# Side-chain substitutions in a minibinder against a bacterial toxin

The target was a bacterial toxin, or possibly one domain of it.

Target sequence: MIVWDEKKNIKLKLERNISFETVSDIILNKQYLDILDNPSRADQNLFVIEVNKYIYAVPFIIDKESNIVLKTIFPSRKLNKKYGGKND

The binder was a helical miniprotein of 94 residues.

Starting sequence: SVYDLVAKFLSKKDRRALRQDIRDARKALRKLKKNPTKKARIDAIIFLTLLKIGLVQLRASLVEKSTDKDRIKEIKASHKAAIDQIKAAIKALQ

The site on the toxin was a nonpolar patch formed by Ile27 and Leu28 in a helix and by Ile35, Phe47, Phe60 and Ile68 in strands. Around it lay Met1, Lys30, Asp34, Asp37, Glu65 and Ser66. The starting binder covered this patch mainly with helix 3.

All structures and binding effects described here were predicted by computation, and none was measured in a laboratory. In each round, a script made substitutions in the parent sequence, meaning the best design up to that point.

## Round 1: I53R

Binder Ile53, on helix 3, rested against target Met1. With arginine there, the design was predicted to bind more weakly, and the parent sequence stayed. Arg53 lay against target Leu28 instead, and binder Ile46 lost contact with target Ile35. A long, charged side chain probably suited these nonpolar neighbours poorly.

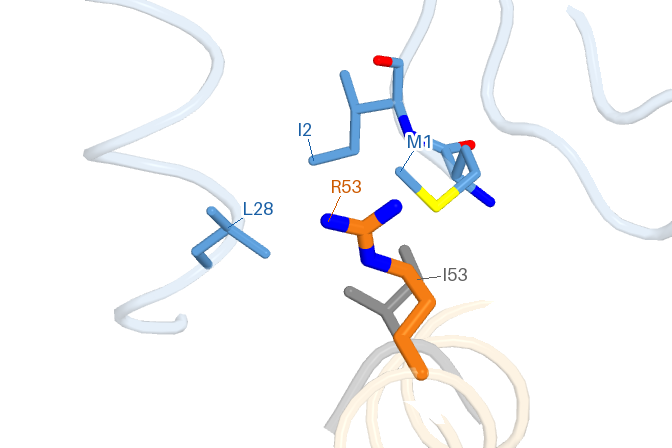
I53R beside target Met1, Ile2 and Leu28, with the old side chain in gray, the new one in orange and target residues in blue. Only one of the repeated predictions is pictured each time, with dashes for its possible hydrogen bonds; the text follows the consensus of the predictions, so the two can differ.

## Round 2: I46V

Binder Ile46, on helix 3, sat among target Ile35, Phe47, Phe60 and Ile68. Valine gave a predicted gain and entered the parent sequence. Val46 kept these partners except Ile68, while binder Ile42 now reached target Ile35. Trimming one carbon may have let the helix settle more comfortably against the strands.

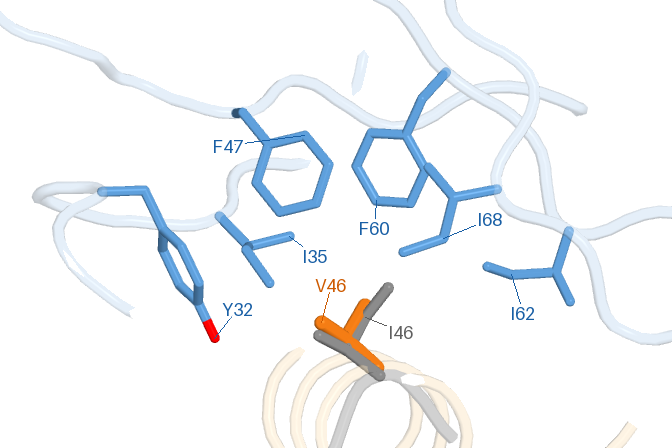
I46V among target Ile35, Phe47, Phe60 and Ile68.

## Round 3: P36L + V46F + A81K

Binder Val46 touched target Ile35, Phe47 and Phe60, whereas binder Pro36, in a loop, and Ala81, on helix 4, had no lasting partners. The variant ranked far lower and was dropped.

Phe46 left target Phe60 and spread toward Ile27, Tyr32 and Ile68, while binder Ile42 and Leu50 lost target Ile35 and Leu28, respectively. The other new side chains formed no stable contacts. Crowding by the ring was plausible, but the three effects could not be separated.

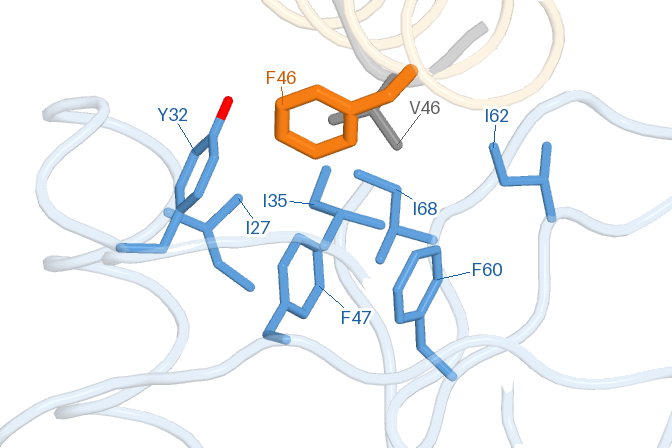
V46F with target Ile27, Tyr32, Ile35, Phe47, Phe60 and Ile68.

## Round 4: K52R

Binder Lys52, on helix 3, lay against target Ser66 and hydrogen-bonded to the backbone of Glu65 and Ser66. Arginine scored below the parent sequence and was not kept. It held the Ser66 backbone and bonded to target Asn67, but gave up Glu65. Since the charge was unchanged, lysine's compact amino group probably fitted this turn better than the broad guanidinium.

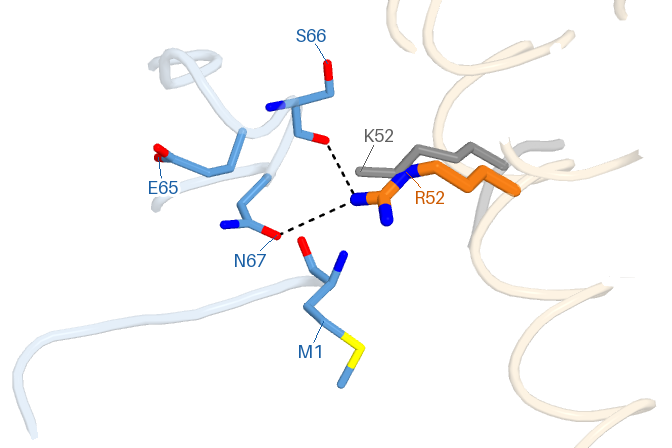
K52R next to target Glu65, Ser66 and Asn67.

## Round 5: I42D

Binder Ile42, on helix 3, leaned on target Ile35 and Asn45. Aspartate caused a large predicted loss and was discarded. The variant could not be placed reliably on the toxin, so its contacts were unknown. Replacing nonpolar packing with a negative charge near target Asp37 was a likely cause.

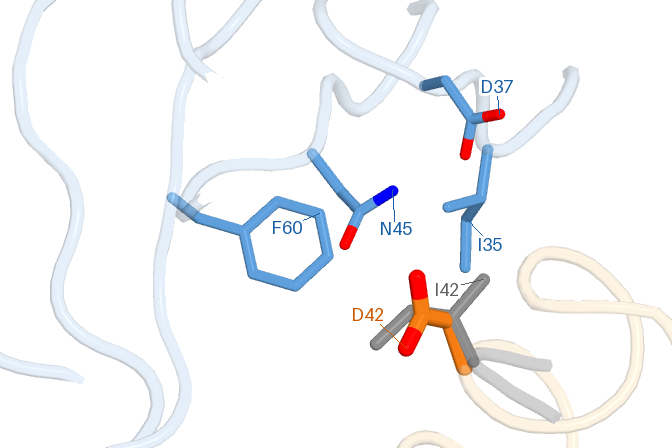
I42D laid onto the parent sequence's pose, near target Ile35, Asp37, Asn45 and Phe60.

## Round 6: Q20E + F47L + D70K

Binder Phe47, on helix 3, lay against target Lys30. Binder Gln20, on helix 2, and Asp70, on helix 4, made no sustained contact. The combination was predicted to bind more tightly and became the parent sequence.

Leu47 still met Lys30, Glu20 grazed it, and binder Leu50 lost it, while Lys70 found no partner. Extra negative charge near the target lysine may have helped, but no single substitution could be credited.

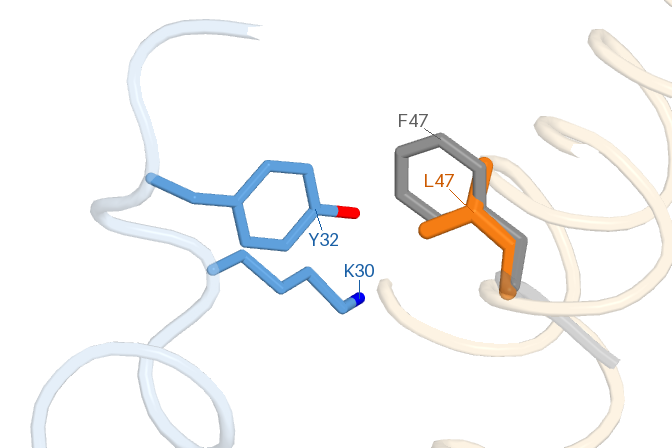
F47L beside target Lys30 and Tyr32.

## Round 7: D24E + I45Y + I90P

Binder Asp24, on helix 2, formed a salt bridge with target Lys30. Binder Ile45, on helix 3, touched target Ile62, and binder Ile90, on helix 4, brushed target Ser66. The variant ranked lower, leaving the parent sequence in place.

Tyr45 kept Ile62, but Glu24 and Pro90 had no steady partners. Binder Lys52 traded its backbone hydrogen bonds for a bond to the side chain of target Ser66. Proline may have distorted helix 4, although its effect was not isolated.

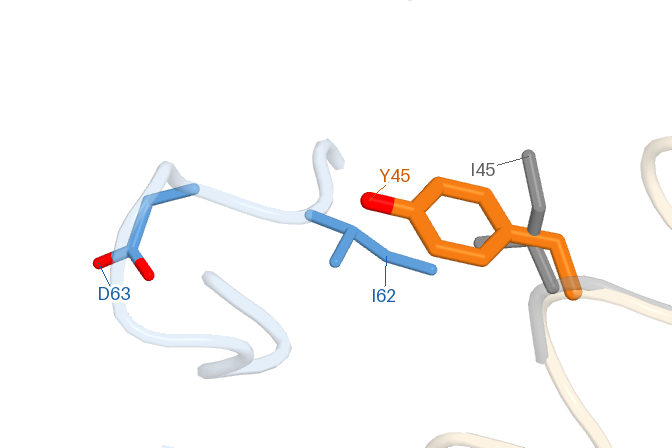
I45Y near target Ile62 and Asp63.

## Round 8: V56E

Binder Val56, on helix 3, had no persistent contact with the toxin. Glutamate was predicted to stabilize the complex and was carried forward. Glu56 hydrogen-bonded to the backbone of target Met1, and binder Lys87, on helix 4, came to rest against target Glu65. The carboxylate probably gave the toxin's amino terminus a polar partner that valine could not supply.

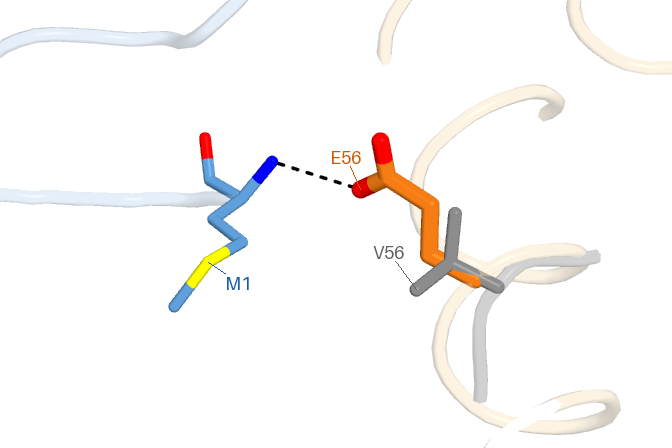
V56E beside target Met1.

## Round 9: L47M

Binder Leu47 lay along target Lys30. Methionine ranked about level with it, so leucine stayed. Met47 made the same contact, and binder Leu50 regained Lys30 without evident benefit. Either nonpolar side chain seemed adequate to cover the lysine's hydrocarbon stem.

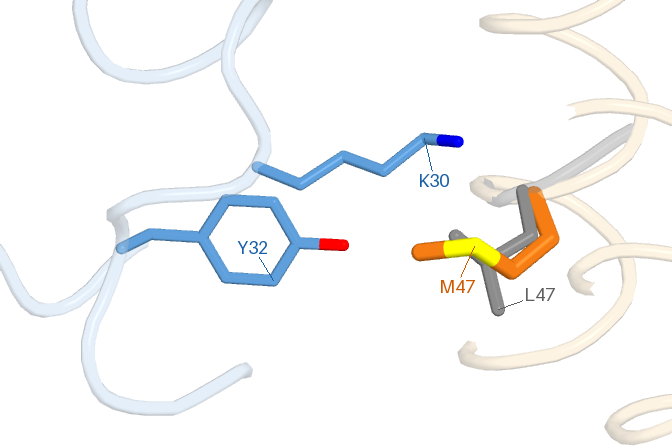
L47M next to target Lys30 and Tyr32.

## Round 10: I42D + E56D + Q57M

On helix 3, binder Ile42 touched target Ile35, Asn45 and Phe60, binder Glu56 bonded to the backbone of target Met1, and binder Gln57 skimmed target Leu28. The variant scored below the parent sequence and was set aside.

Asp42 hydrogen-bonded to Asn45 but sat close to target Asp37, and binder Asp43 approached target Asp34. Asp56 scarcely reached Met1, while Met57 still only skimmed Leu28. Repulsion between acids agreed with round 5, though the lost bond to Met1 may also have contributed. The contacts did not explain why this predicted loss was smaller than with I42D alone.

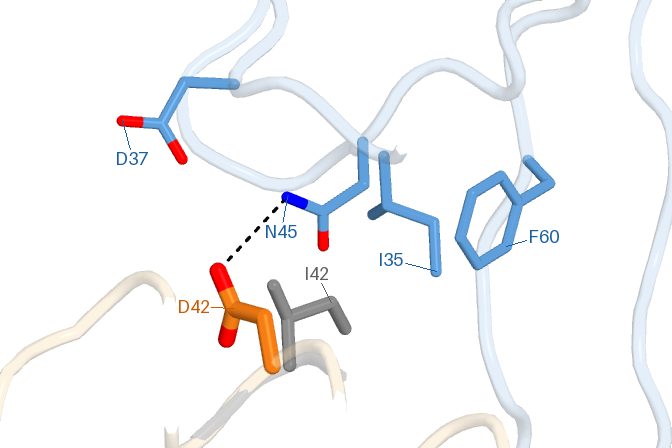
I42D with target Ile35, Asp37, Asn45 and Phe60.

## Round 11: K38A

Binder Lys38, on helix 3, had begun in a salt bridge with target Asp37 but by now only grazed it. Alanine left predicted binding essentially unchanged and was not adopted. Ala38 had no regular partner and nothing else shifted, suggesting that the lysine contributed little at this stage.

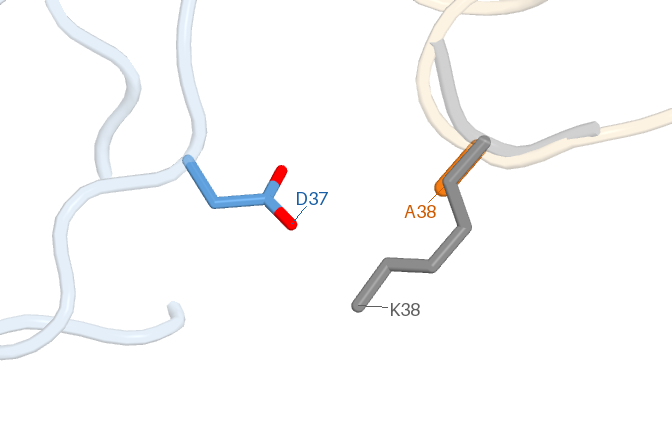
K38A near target Asp37.

## Round 12: I53T

Binder Ile53 rested on target Met1 and Ile68. Threonine scored about the same, and the parent sequence was retained. Thr53 lost Ile68 but touched target Met1 and Leu28 and hydrogen-bonded to the Met1 backbone. These contacts may have offset the lost packing, with a small neutral side chain fitting where arginine had not.

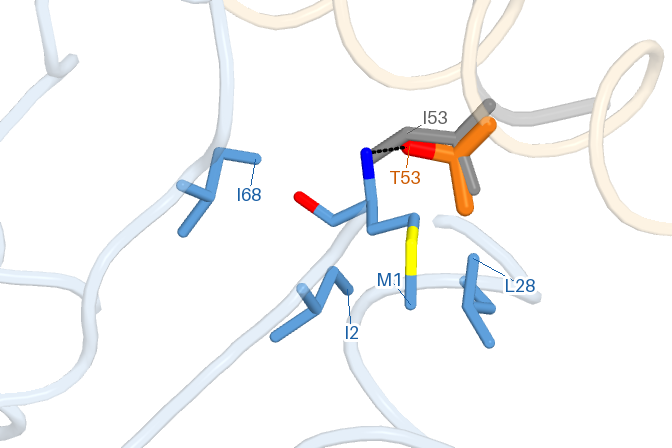
I53T among target Met1, Ile2, Leu28 and Ile68.

## Round 13: T49R

Binder Thr49, on helix 3, sat against target Ile68. The arginine variant was predicted to bind far more weakly and was rejected.

Arg49 touched target Ile62, Ser66 and Ile68 and hydrogen-bonded to Ser66. Meanwhile, binder Lys52 lost its bond to the Ser66 backbone, binder Glu56 lost its bond to target Met1, and binder Lys87 no longer lay against target Glu65. The bulky arginine apparently made its own contacts at the expense of more valuable ones.

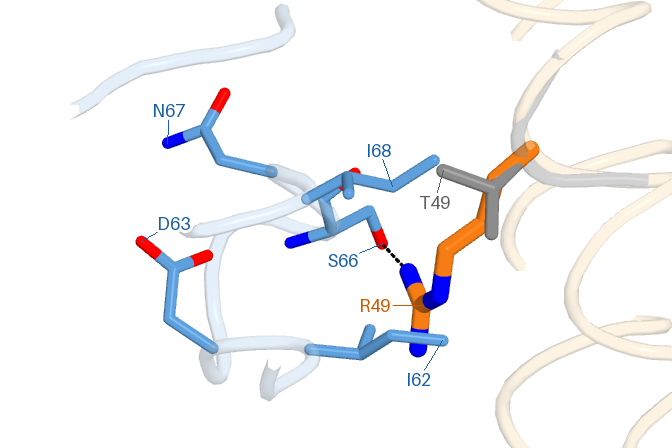
T49R beside target Ile62, Ser66, Asn67 and Ile68.

## Round 14: I90H

Binder Ile90 made only glancing contact with target Ile62 and Ser66. Histidine ranked far lower, so isoleucine remained. His90 touched the same residues just as lightly, but binder Lys87 lost both its packing and its salt bridge with target Glu65. The polar ring may have shifted helix 4, since its own contacts did not account for so large an effect.

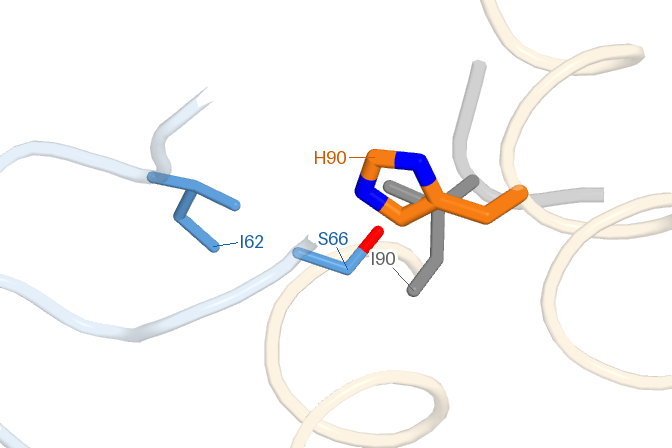
I90H near target Ile62 and Ser66.

## Round 15: I90V

Binder Ile90, still at the fringe of target Ile62 and Ser66, was changed to valine. There was no clear predicted gain or loss, and the parent sequence stood. Val90 brushed the same residues and left the rest of the interface intact. Together with round 14, this suggested a preference for a branched aliphatic side chain.

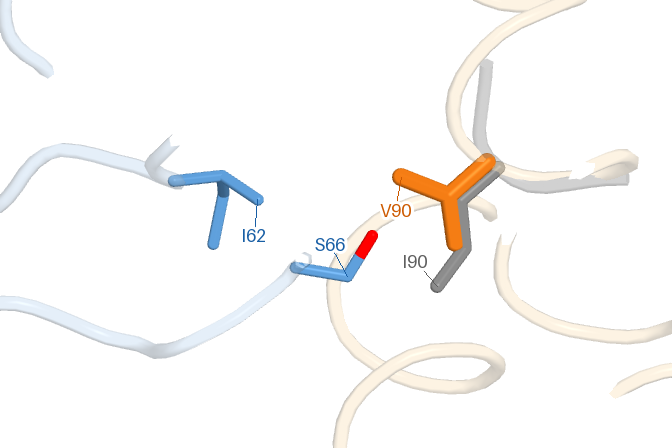
I90V near target Ile62 and Ser66.

## Round 16: D24A

Binder Asp24 was paired with target Lys30 in a salt bridge. Alanine ranked alongside the parent sequence and did not replace it. Ala24 hardly reached Lys30, while binder Ile53 gained target Leu28 and binder Ile42 lost target Phe60. The bridge appeared dispensable, perhaps because binder Asp21 also paired with that lysine.

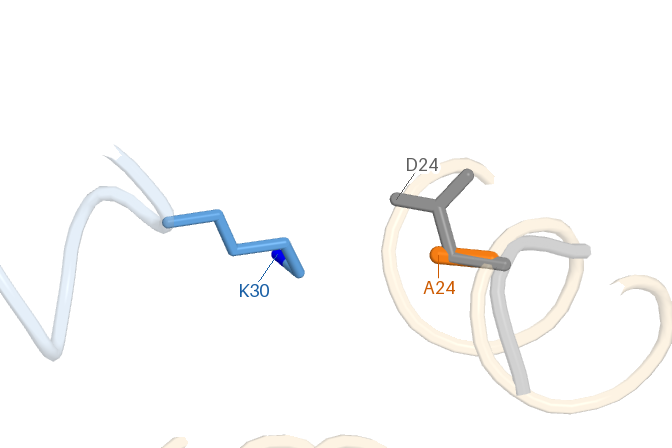
D24A beside target Lys30.

## Round 17: E56N

Binder Glu56 hydrogen-bonded to the backbone of target Met1. Asparagine was predicted to destabilize the complex greatly and was discarded. Asn56 found no lasting partner, and binder Lys87 lost its packing and salt bridge with target Glu65. The shorter, neutral side chain probably lacked the reach or the charge to hold the toxin's amino terminus.

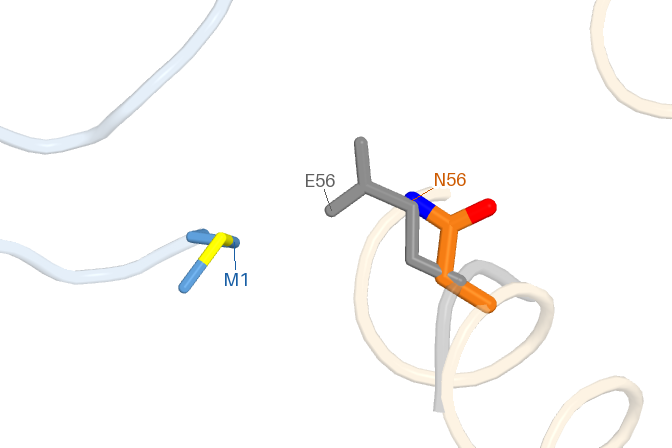
E56N next to target Met1.

## Round 18: K52F

Binder Lys52 lay against target Ser66 and hydrogen-bonded to Asn67 and to the backbone of Glu65 and Ser66. Phenylalanine brought a predicted loss and was not kept. Phe52 retained only the packing against Ser66, and binder Glu56 lost its bond to target Met1. This turn seemed to need a hydrogen-bond donor, which the ring lacked.

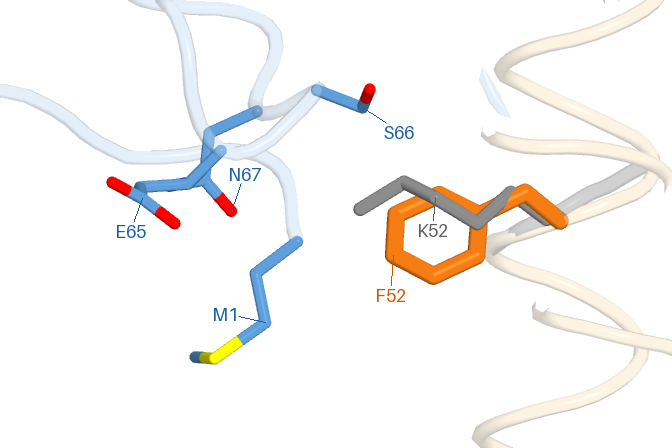
K52F with target Met1, Glu65, Ser66 and Asn67.

## Round 19: V46F

Binder Val46, seated on target Ile35, Phe47 and Phe60, was this time replaced on its own. The variant was predicted to bind more weakly, and valine stayed.

Phe46 again exchanged target Phe60 for Ile27, Tyr32 and Ile68. Binder Ile42, Leu47 and Leu50 lost target Phe60, Lys30 and Ile27, respectively, as though the ring had propped the helix away. The predicted loss was smaller than in round 3, so P36L or A81K may have added to that one, although the parent sequence had also changed.

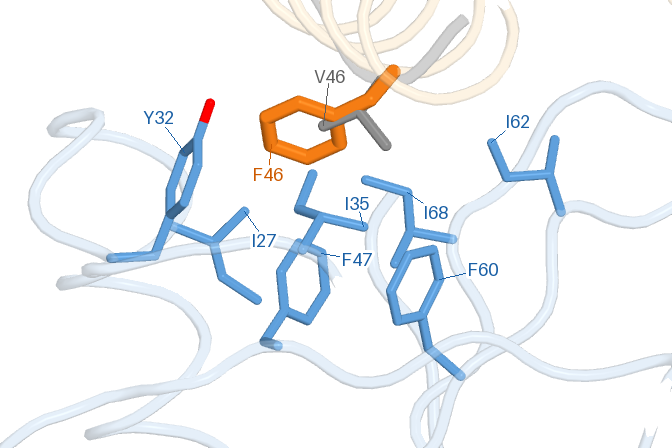
V46F among target Ile27, Tyr32, Ile35, Phe47, Phe60 and Ile68.

## The final design

The best design was the parent sequence established in round 8, carrying Q20E + I46V + F47L + V56E + D70K. It ranked far higher than the starting design, and its interface was predicted with confidence.

Final sequence: SVYDLVAKFLSKKDRRALREDIRDARKALRKLKKNPTKKARIDAIVLLTLLKIGLEQLRASLVEKSTDKKRIKEIKASHKAAIDQIKAAIKALQ

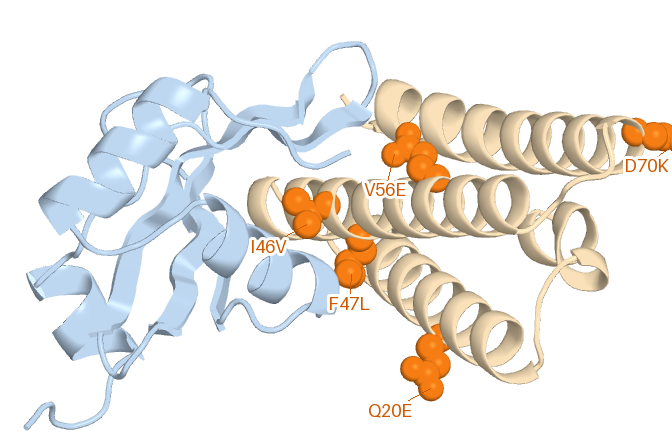
The whole final complex, with the target in pale blue, the binder in pale orange and side chains that differ from the start as orange spheres.

## What this target wants from a binder

The predictions favored a helix that laid modestly sized side chains across the toxin's nonpolar patch, using binder Ile42, Val46, Thr49, Leu50 and Ile53. Valine ranked above both isoleucine and phenylalanine at position 46. Position 42 favored nonpolar isoleucine over aspartate, and position 53 accepted isoleucine or threonine. Leu50 was never varied.

At the rim, the predictions favored polar groups of suitable shape and reach: binder Lys52 for the backbone of target Glu65 and Ser66, and binder Glu56 for the backbone of target Met1. Isoleucine or valine at binder position 90 preserved the salt bridge from binder Lys87 to target Glu65. Other binder positions were more forgiving, with alanine tolerated at 24 or 38 and methionine at 47.

The binder changes to avoid, by these predictions, were an acid at 42, extra bulk at 46, arginine at 49 or 53, arginine or phenylalanine at 52, a shorter side chain at 56, and histidine or possibly proline at 90. Large side chains at 46 and 49 touched more of the toxin yet ranked lower, probably because they disrupted their neighbours' contacts.